# Shaping a minibinder for TsaE

How can a small helical protein cover a surface where oily and charged side chains lie side by side? This site on TsaE, an ATPase of tRNA modification from Membranihabitans, mixes leucines and aromatic rings with glutamates and exposed loop backbone. A binder must bury the nonpolar groups while leaving the polar ones with water or a partner.

Target sequence: MEWDLDHESEITNILPALMPYINSAKIVLLQGEMGSGKTTFVRYFNDFIQAETATSPTFSIVNEYSYPQGRFYHFDLYRLNSAEELDEIGFEEYLDSNNFCLIEWPELGKDFYPESAILLEFIKTTATTRKLVLNTLQ

Starting binder, 69 residues: QSIRELLFSEESRQSFVRALEEELKDIGSMSDEEKYRILKRAFSYSDDVAEELMEKYPELREVYEEKNQ

A model of the two together, with the target as the first chain:
């Protein structure tokens, strides 16, 4: 499935179509170049589910949010210095928690993801427009 | 097609390299600690990305060799 985005606010309009896949997968991999809209998507997702920051993060690569039905975790693995850091924070426990995990720069955690994870690709089409591609692994 | 195969395309590799090179535009003003952090991130992606950056940026090769003596 693909969406062309002329403006970031259109993310609100596509989230209803994405939510069945996000609810089923729990683990959402956000792949794309810097400035392609990954972090912006997380902000719109946060607003869509009415989440609030639960606490100050224990680790710099993960932000925790609380919403009426549970929690979600936002990871930005770009700042990861080694795979050992993922073990130190208990990354696998987050992925096994049945909470939403939205993960930017997911390539750096490659050995942890289940086949049930979904991939959202963020593609710059112009300086101001984007394409969002949902990939499922079956 | 596995999640790993989708993640590690040539496009993904180029996107990651471009992100690191955007930071490296300021390499002349970077401390050795800052340069080394960028190298460690490159290694976290793959040895090939780290080697490519060290070939393009002699300053990174120098820091790598200094830290690994």
């Amino acid at each position: 499935m693909e969406w062309d985005l002329d403006h970031e606010s259109e993310i609100t309009n596509i989230l209803p179509a994405l939510m069945p896949y996000i609810n089923s997968a729990k683990i959402v991999l956000l792949q794309g170049e810097m400035g392609s809209g990954k972090t912006t998507f997380v902000r719109y997702f946060n607003d869509f589910i009415q989440a609030e920051t639960a606490t100050s993060p224990t680790f710099s690569i993960v932000n925790e949010y609380s919403y009426p039905q549970g929690r979600f975790y936002h990871f930005d693995l770009y700042r990861l210095n080694s795979a050992e850091e993922l073990d130190e924070i208990g990354f696998e426990e987050y992925l096994d928690s049945n909470n939403f995990c939205l993960i930017e720069w997911p390539e750096l955690g490659k050995d942890f993801y289940p086949e049930s994870a979904i991939l959202l690709e963020f593609i710059k089409t112009t300086a101001t427009t984007r394409k969002l591609v949902l990939n499922t692994l079956q | 097609q596995s999640i790993r195969e989708l993640l590690f395309s040539e496009e993904s590799r180029q996107s990651f390299v471009r992100a690191l090179e955007e930071e490296l535009k300021d390499i002349g003003s970077m401390s050795d600690e800052e340069k080394y952090r960028i190298l460690k991130r490159a290694f976290s992606y793959s040895d090939d990305v780290a080697e490519e950056l060290m070939e393009k940026y002699p300053e990174l090769r120098e820091v790598y060799e200094e830290k690994n003596q």

All structures and shifts in binding described here come from computer prediction, with no bench measurements behind them. Each mutant is compared with the parent sequence, meaning the best design up to that point.

## The hydrophobic patch and the aromatic pair

The first mutant is Q1M+L7M. Binder Q1 only grazes target L137, whereas L7, in helix 1, nestles among target L29, P106, E107 and Y113 and makes a backbone hydrogen bond to target Q31. Computed binding goes down, and no reliable complex is predicted. Flexible methionine may fill this largely hydrophobic patch less well than branched leucine, although Q1M could contribute.

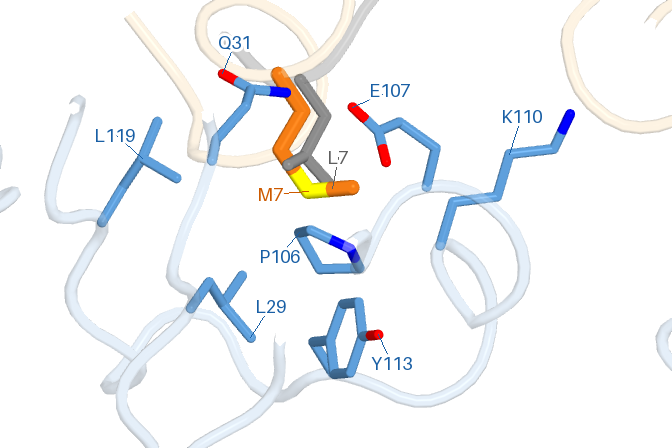
L7M beside target L29, P106 and Y113, with the old side chain gray, the new one orange and target residues blue. These views use one predicted model apiece and draw its polar contacts as dashes; only those that persist from model to model count as bonds in the text.

S15T+A19T alters helix 2. Binder S15 rests on target E33, and A19 lies against the target's aromatic pair, Y78 and W105, with a backbone hydrogen bond to Y78. Computed binding falls, leaving the new contacts uncertain. Threonine branches close to the backbone, so it may strain the helix or crowd the rings.

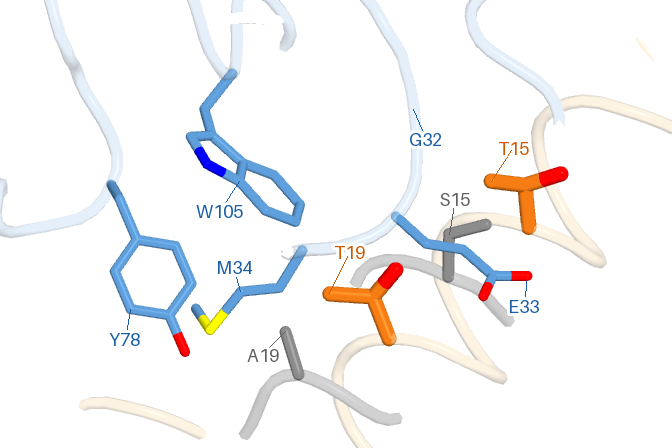
S15T+A19T near target E33, Y78 and W105.

In S2R+L6W, the old serine skims target E115 and L137, and the old leucine lies on target L119 and L137. Computed binding holds about level, and the parent sequence is kept. Binder R2 meets target L137, while W6 spreads over target I118, L119 and N135 through L137. Contacts with target K110 and R79 are lost elsewhere, perhaps cancelling the benefit of the larger ring.

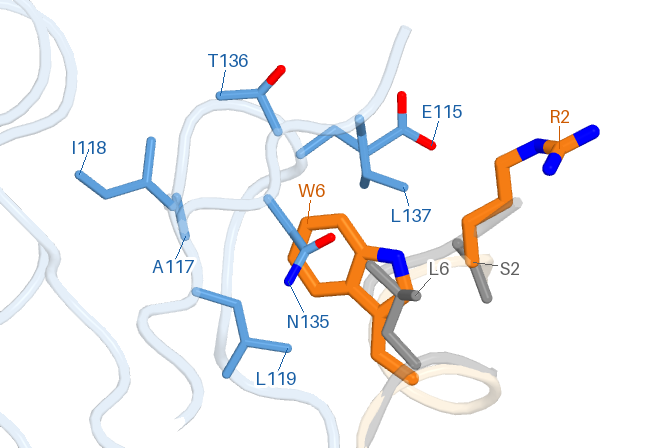
S2R+L6W near target I118, L119, N135 and L137.

## Around target Y78

F16E+R41M replaces two neighbors of target Y78. Binder F16 also touches target W105 and L108, and R41, in helix 3, also touches target R79. Computed binding drops sharply, with no dependable placement of the binder. Burying a carboxylate among nonpolar groups is a likely cost, though it cannot be separated from the loss of arginine.

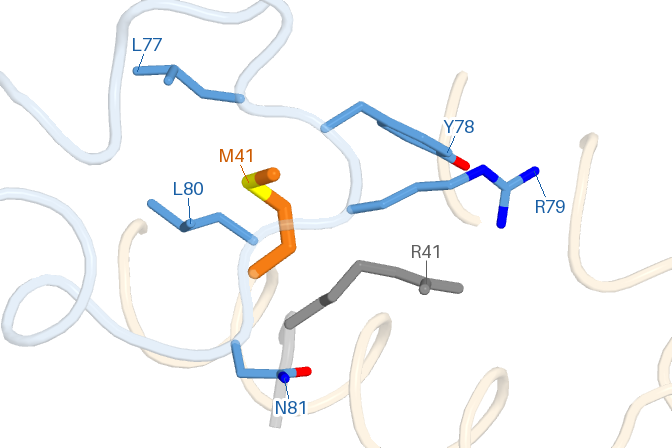
R41M beside target Y78, R79 and N81.

F16Y+R18M+A19L changes both binder residues that sit on the aromatic pair, along with R18, which forms a salt bridge to target E33. The result is a steep fall in computed binding and an unresolved interface. Methionine cannot keep the salt bridge, and leucine may be too large for alanine's space.

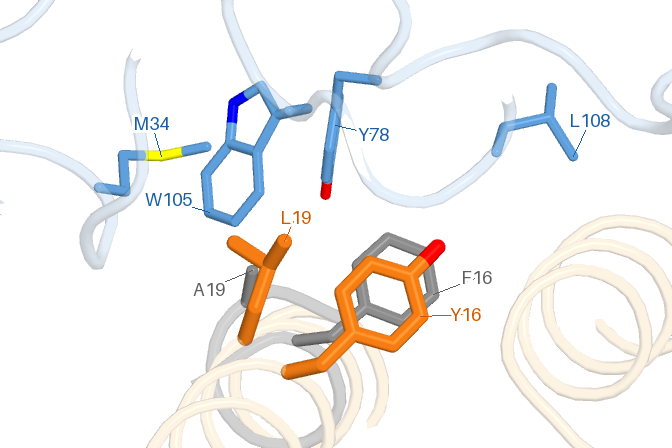
F16Y+A19L among target M34, Y78, W105 and L108.

A19R+E23M replaces the same alanine and binder E23, which leans on target Y78 and hydrogen bonds to it. Computed binding goes far down, and the new contacts cannot be trusted. Plausibly, arginine crowds the rings while methionine deprives the tyrosine of a polar partner.

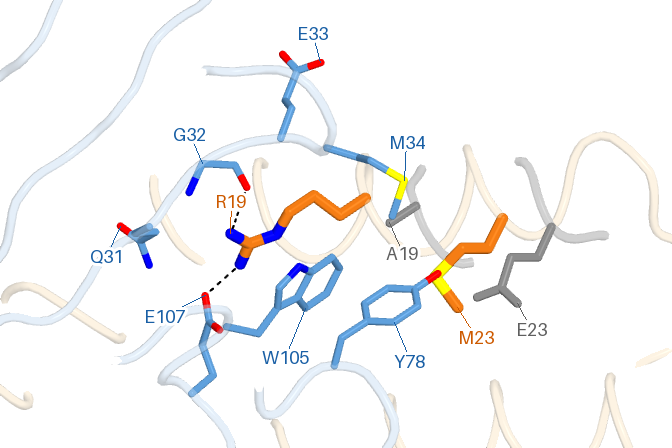
A19R+E23M near target E33, Y78 and W105.

S15L+R41Q changes the binder serine on target E33 and the arginine along target Y78 and R79. Computed binding declines, and no convincing complex emerges. Leucine may suit the acidic loop poorly, and glutamine offers less reach than arginine.

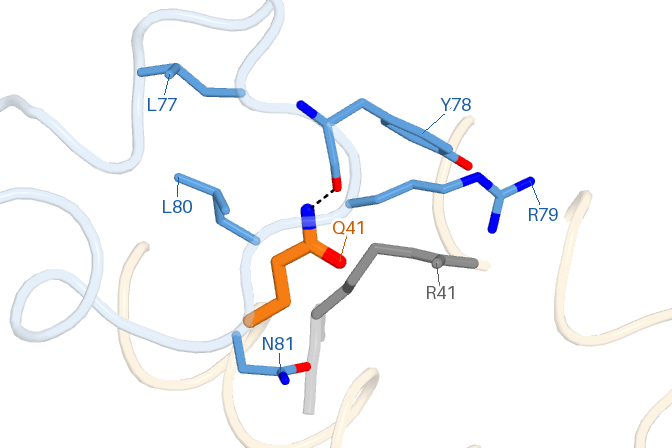
R41Q beside target Y78, R79 and N81.

## Along helices 1 and 2

L7N+L20K exchanges two binder leucines, one in the patch around target L29 and Y113, the other on target Y78. A large drop in computed binding follows, with the binder's position in doubt. Both replacements are polar, so the likely cause is lost hydrophobic packing at one or both sites.

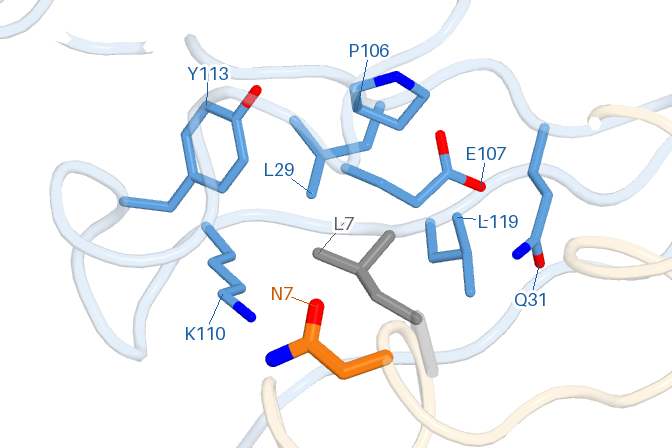
L7N among target L29, P106, E107 and Y113.

In I3L+S15H, the original isoleucine touches target L29, Y113 and L137, and the serine touches target E33. Computed binding goes up, and this mutant becomes the parent sequence. Binder L3 and H15 keep the same partners, while R18 loses its salt bridge and R41 its contact with target R79. The contacts do not explain the gain.

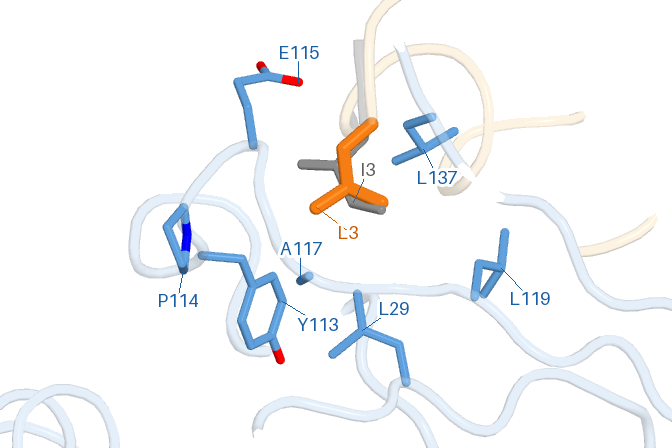
I3L against target L29, Y113 and L137.

F8W+E23K alters a binder loop residue lying on target E107 and K110, together with the glutamate bonded to target Y78. Computed binding plunges, and the prediction gives no trustworthy arrangement. Lysine cannot accept a hydrogen bond as a carboxylate does, which may explain the fall, though tryptophan's bulk could also matter.

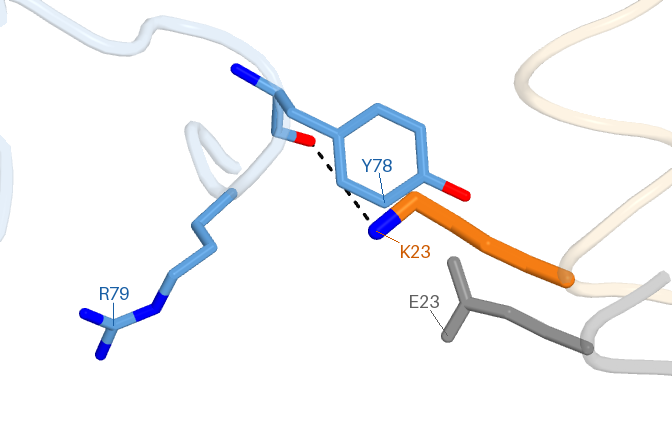
E23K beside target Y78 and R79.

## The target's loops and the edge of the patch

E23D+Y45R shortens the binder's acid at target Y78 and replaces a helix 3 tyrosine resting on target E107. Computed binding rises, so both changes are carried forward. Binder D23 preserves the hydrogen bond and packing with Y78. Binder R45 touches target L108 and hydrogen bonds to the backbone of target L77, Y78 and L80. Arginine's hydrogen bond donors suit exposed carbonyls, a plausible source of the gain, although binder H15 also picks up target G32 and W105.

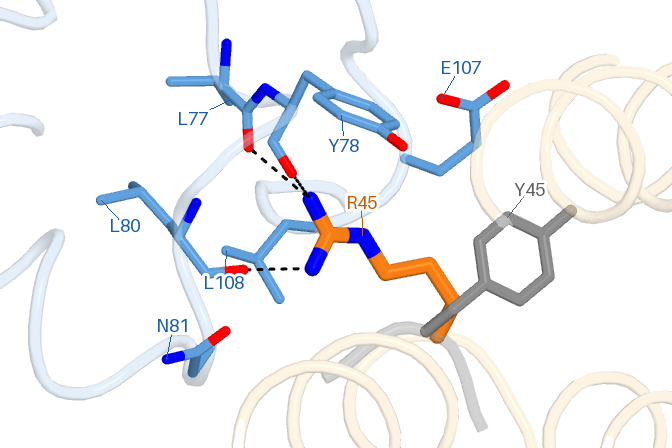
Y45R near target L77, Y78, L80 and L108.

L3Y+L6F puts rings on helix 1, where L3 currently touches target L29, and L6 touches target L119, N135 and L137. Computed binding scarcely moves, and neither change is kept. Binder Y3 covers more of the patch and hydrogen bonds to the backbone of target Y113 and P114, while F6 reaches target Q31 and E121. These gains may be offset as binder R4 loses its salt bridge to target D111 and L7 leaves target L29.

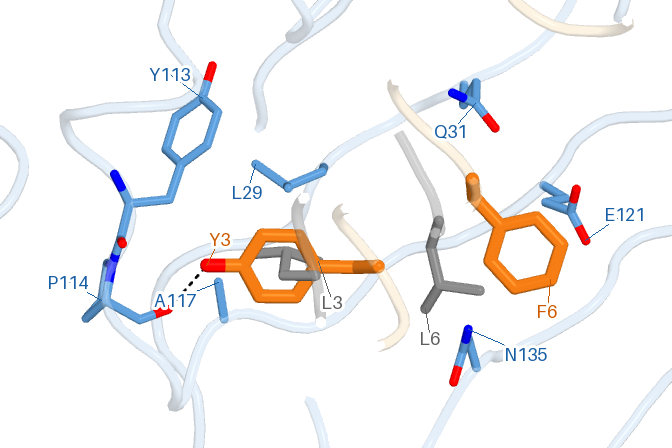
L3Y+L6F near target L29, Q31, Y113, P114 and E121.

Next comes E11R+H15D+S44G. Binder E11 sits near the like charge of target E121, H15 contacts target G32, E33 and W105, and S44 rests on target N81. Computed binding goes up, and all three changes enter the parent sequence. Binder R11 forms a salt bridge with target E121 and lies against I123. Binder D15 keeps histidine's contacts, including a hydrogen bond to the backbone of target E33, despite that residue's negative charge, while G44 makes little contact. Turning repulsion into attraction at position 11 is the simplest explanation, but that change is not tested alone.

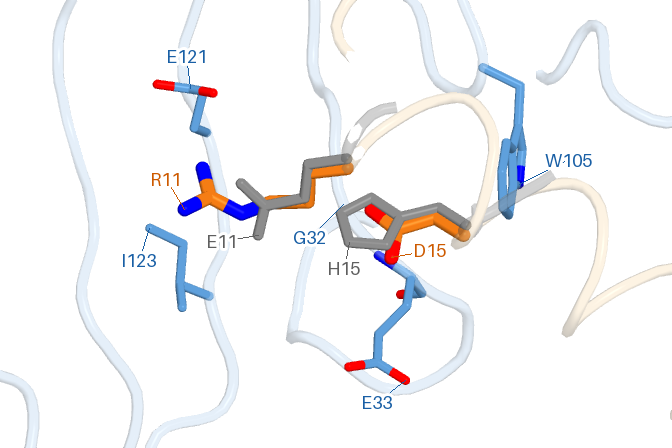
E11R+H15D near target E33, W105, E121 and I123.

## The nonpolar contacts and their neighbors

L3F+R45A replaces the binder leucine on target L29, Y113 and L137, and the arginine, which in this parent sequence lies against target E107. Computed binding goes down steeply. Binder F3 reaches more target residues, including A117, I118 and L119, but L6 and L7 lose contacts, and A45 only brushes target L108. Since a ring at position 3 is tolerated in L3Y+L6F, suspicion falls mainly on removing the arginine, though phenylalanine may also displace its neighbors.

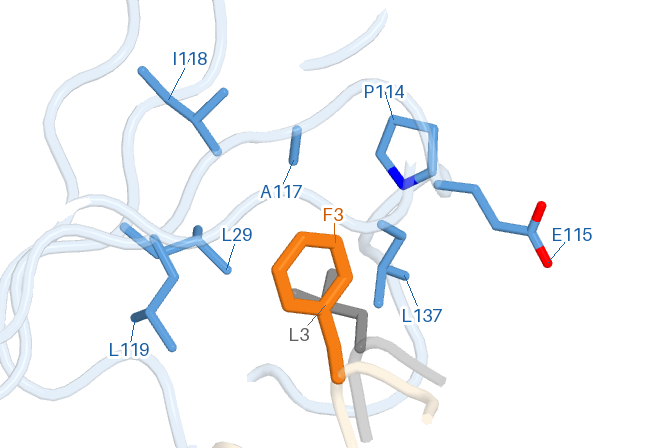
L3F among target L29, A117, L119 and L137.

In L6I+F16Y, the outgoing leucine touches target L137 and the phenylalanine touches target Y78 and W105. Computed binding is essentially unchanged, so the parent sequence stands. Binder I6 adds target L119 and N135, and Y16 keeps target W105 while trading Y78 for E107. Both replacements seem tolerable, which suggests that R18M or A19L drives the earlier fall involving F16Y.

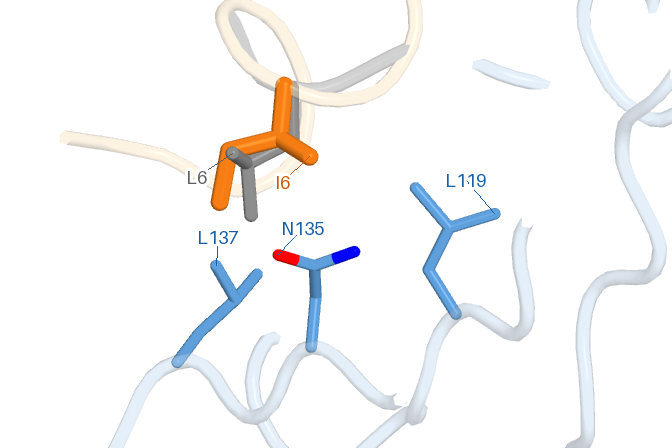
L6I beside target L119, N135 and L137.

Q1Y+F16V changes the binder's first residue, at the fringe of target L137, and the phenylalanine on the aromatic pair. Computed binding decreases. Binder Y1 finds no lasting partner, and V16 touches only target W105. Elsewhere some hydrogen bonds form, but those from the binder backbone at L20 and R41 to target Y78 and N81 disappear. Valine is probably too small to span both rings.

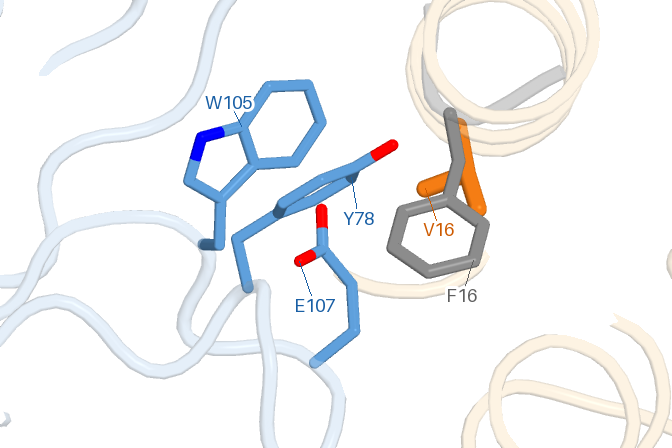
F16V near target Y78, W105 and E107.

## The whole interface

The best design carries I3L+E11R+S15D+E23D+S44G+Y45R. Its computed binding is far above that of the starting binder, and its interface is predicted with confidence.

Final sequence: QSLRELLFSERSRQDFVRALEEDLKDIGSMSDEEKYRILKRAFGRSDDVAEELMEKYPELREVYEEKNQ

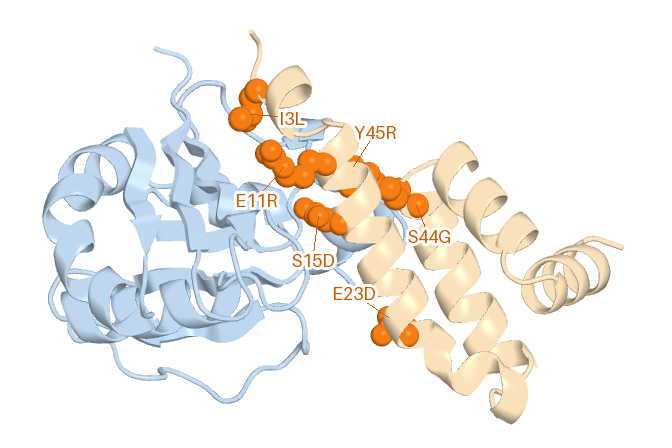
The final complex, with the target pale blue, the binder pale orange and side chains that differ from the start as orange spheres.

The predictions favor two nonpolar anchors: binder L3 and L7 on the patch around target L29 and Y113, and an aromatic residue at binder position 16, with small A19 and hydrophobic L20, at the aromatic pair. Around these they favor a carboxylate at position 23 for target Y78, a positive charge at 11 for target E121, histidine or aspartate at 15 beside target E33, and arginines at 41 and 45 along the target's loops. Position 6 accepts several hydrophobic shapes, with no evident reward for extra bulk.

Because every mutant combines changes, these preferences remain inferences. The predictions argue against charged or small polar residues in the anchors, anything larger than alanine at 19, and giving up the acid at 23 or the long side chain at 45.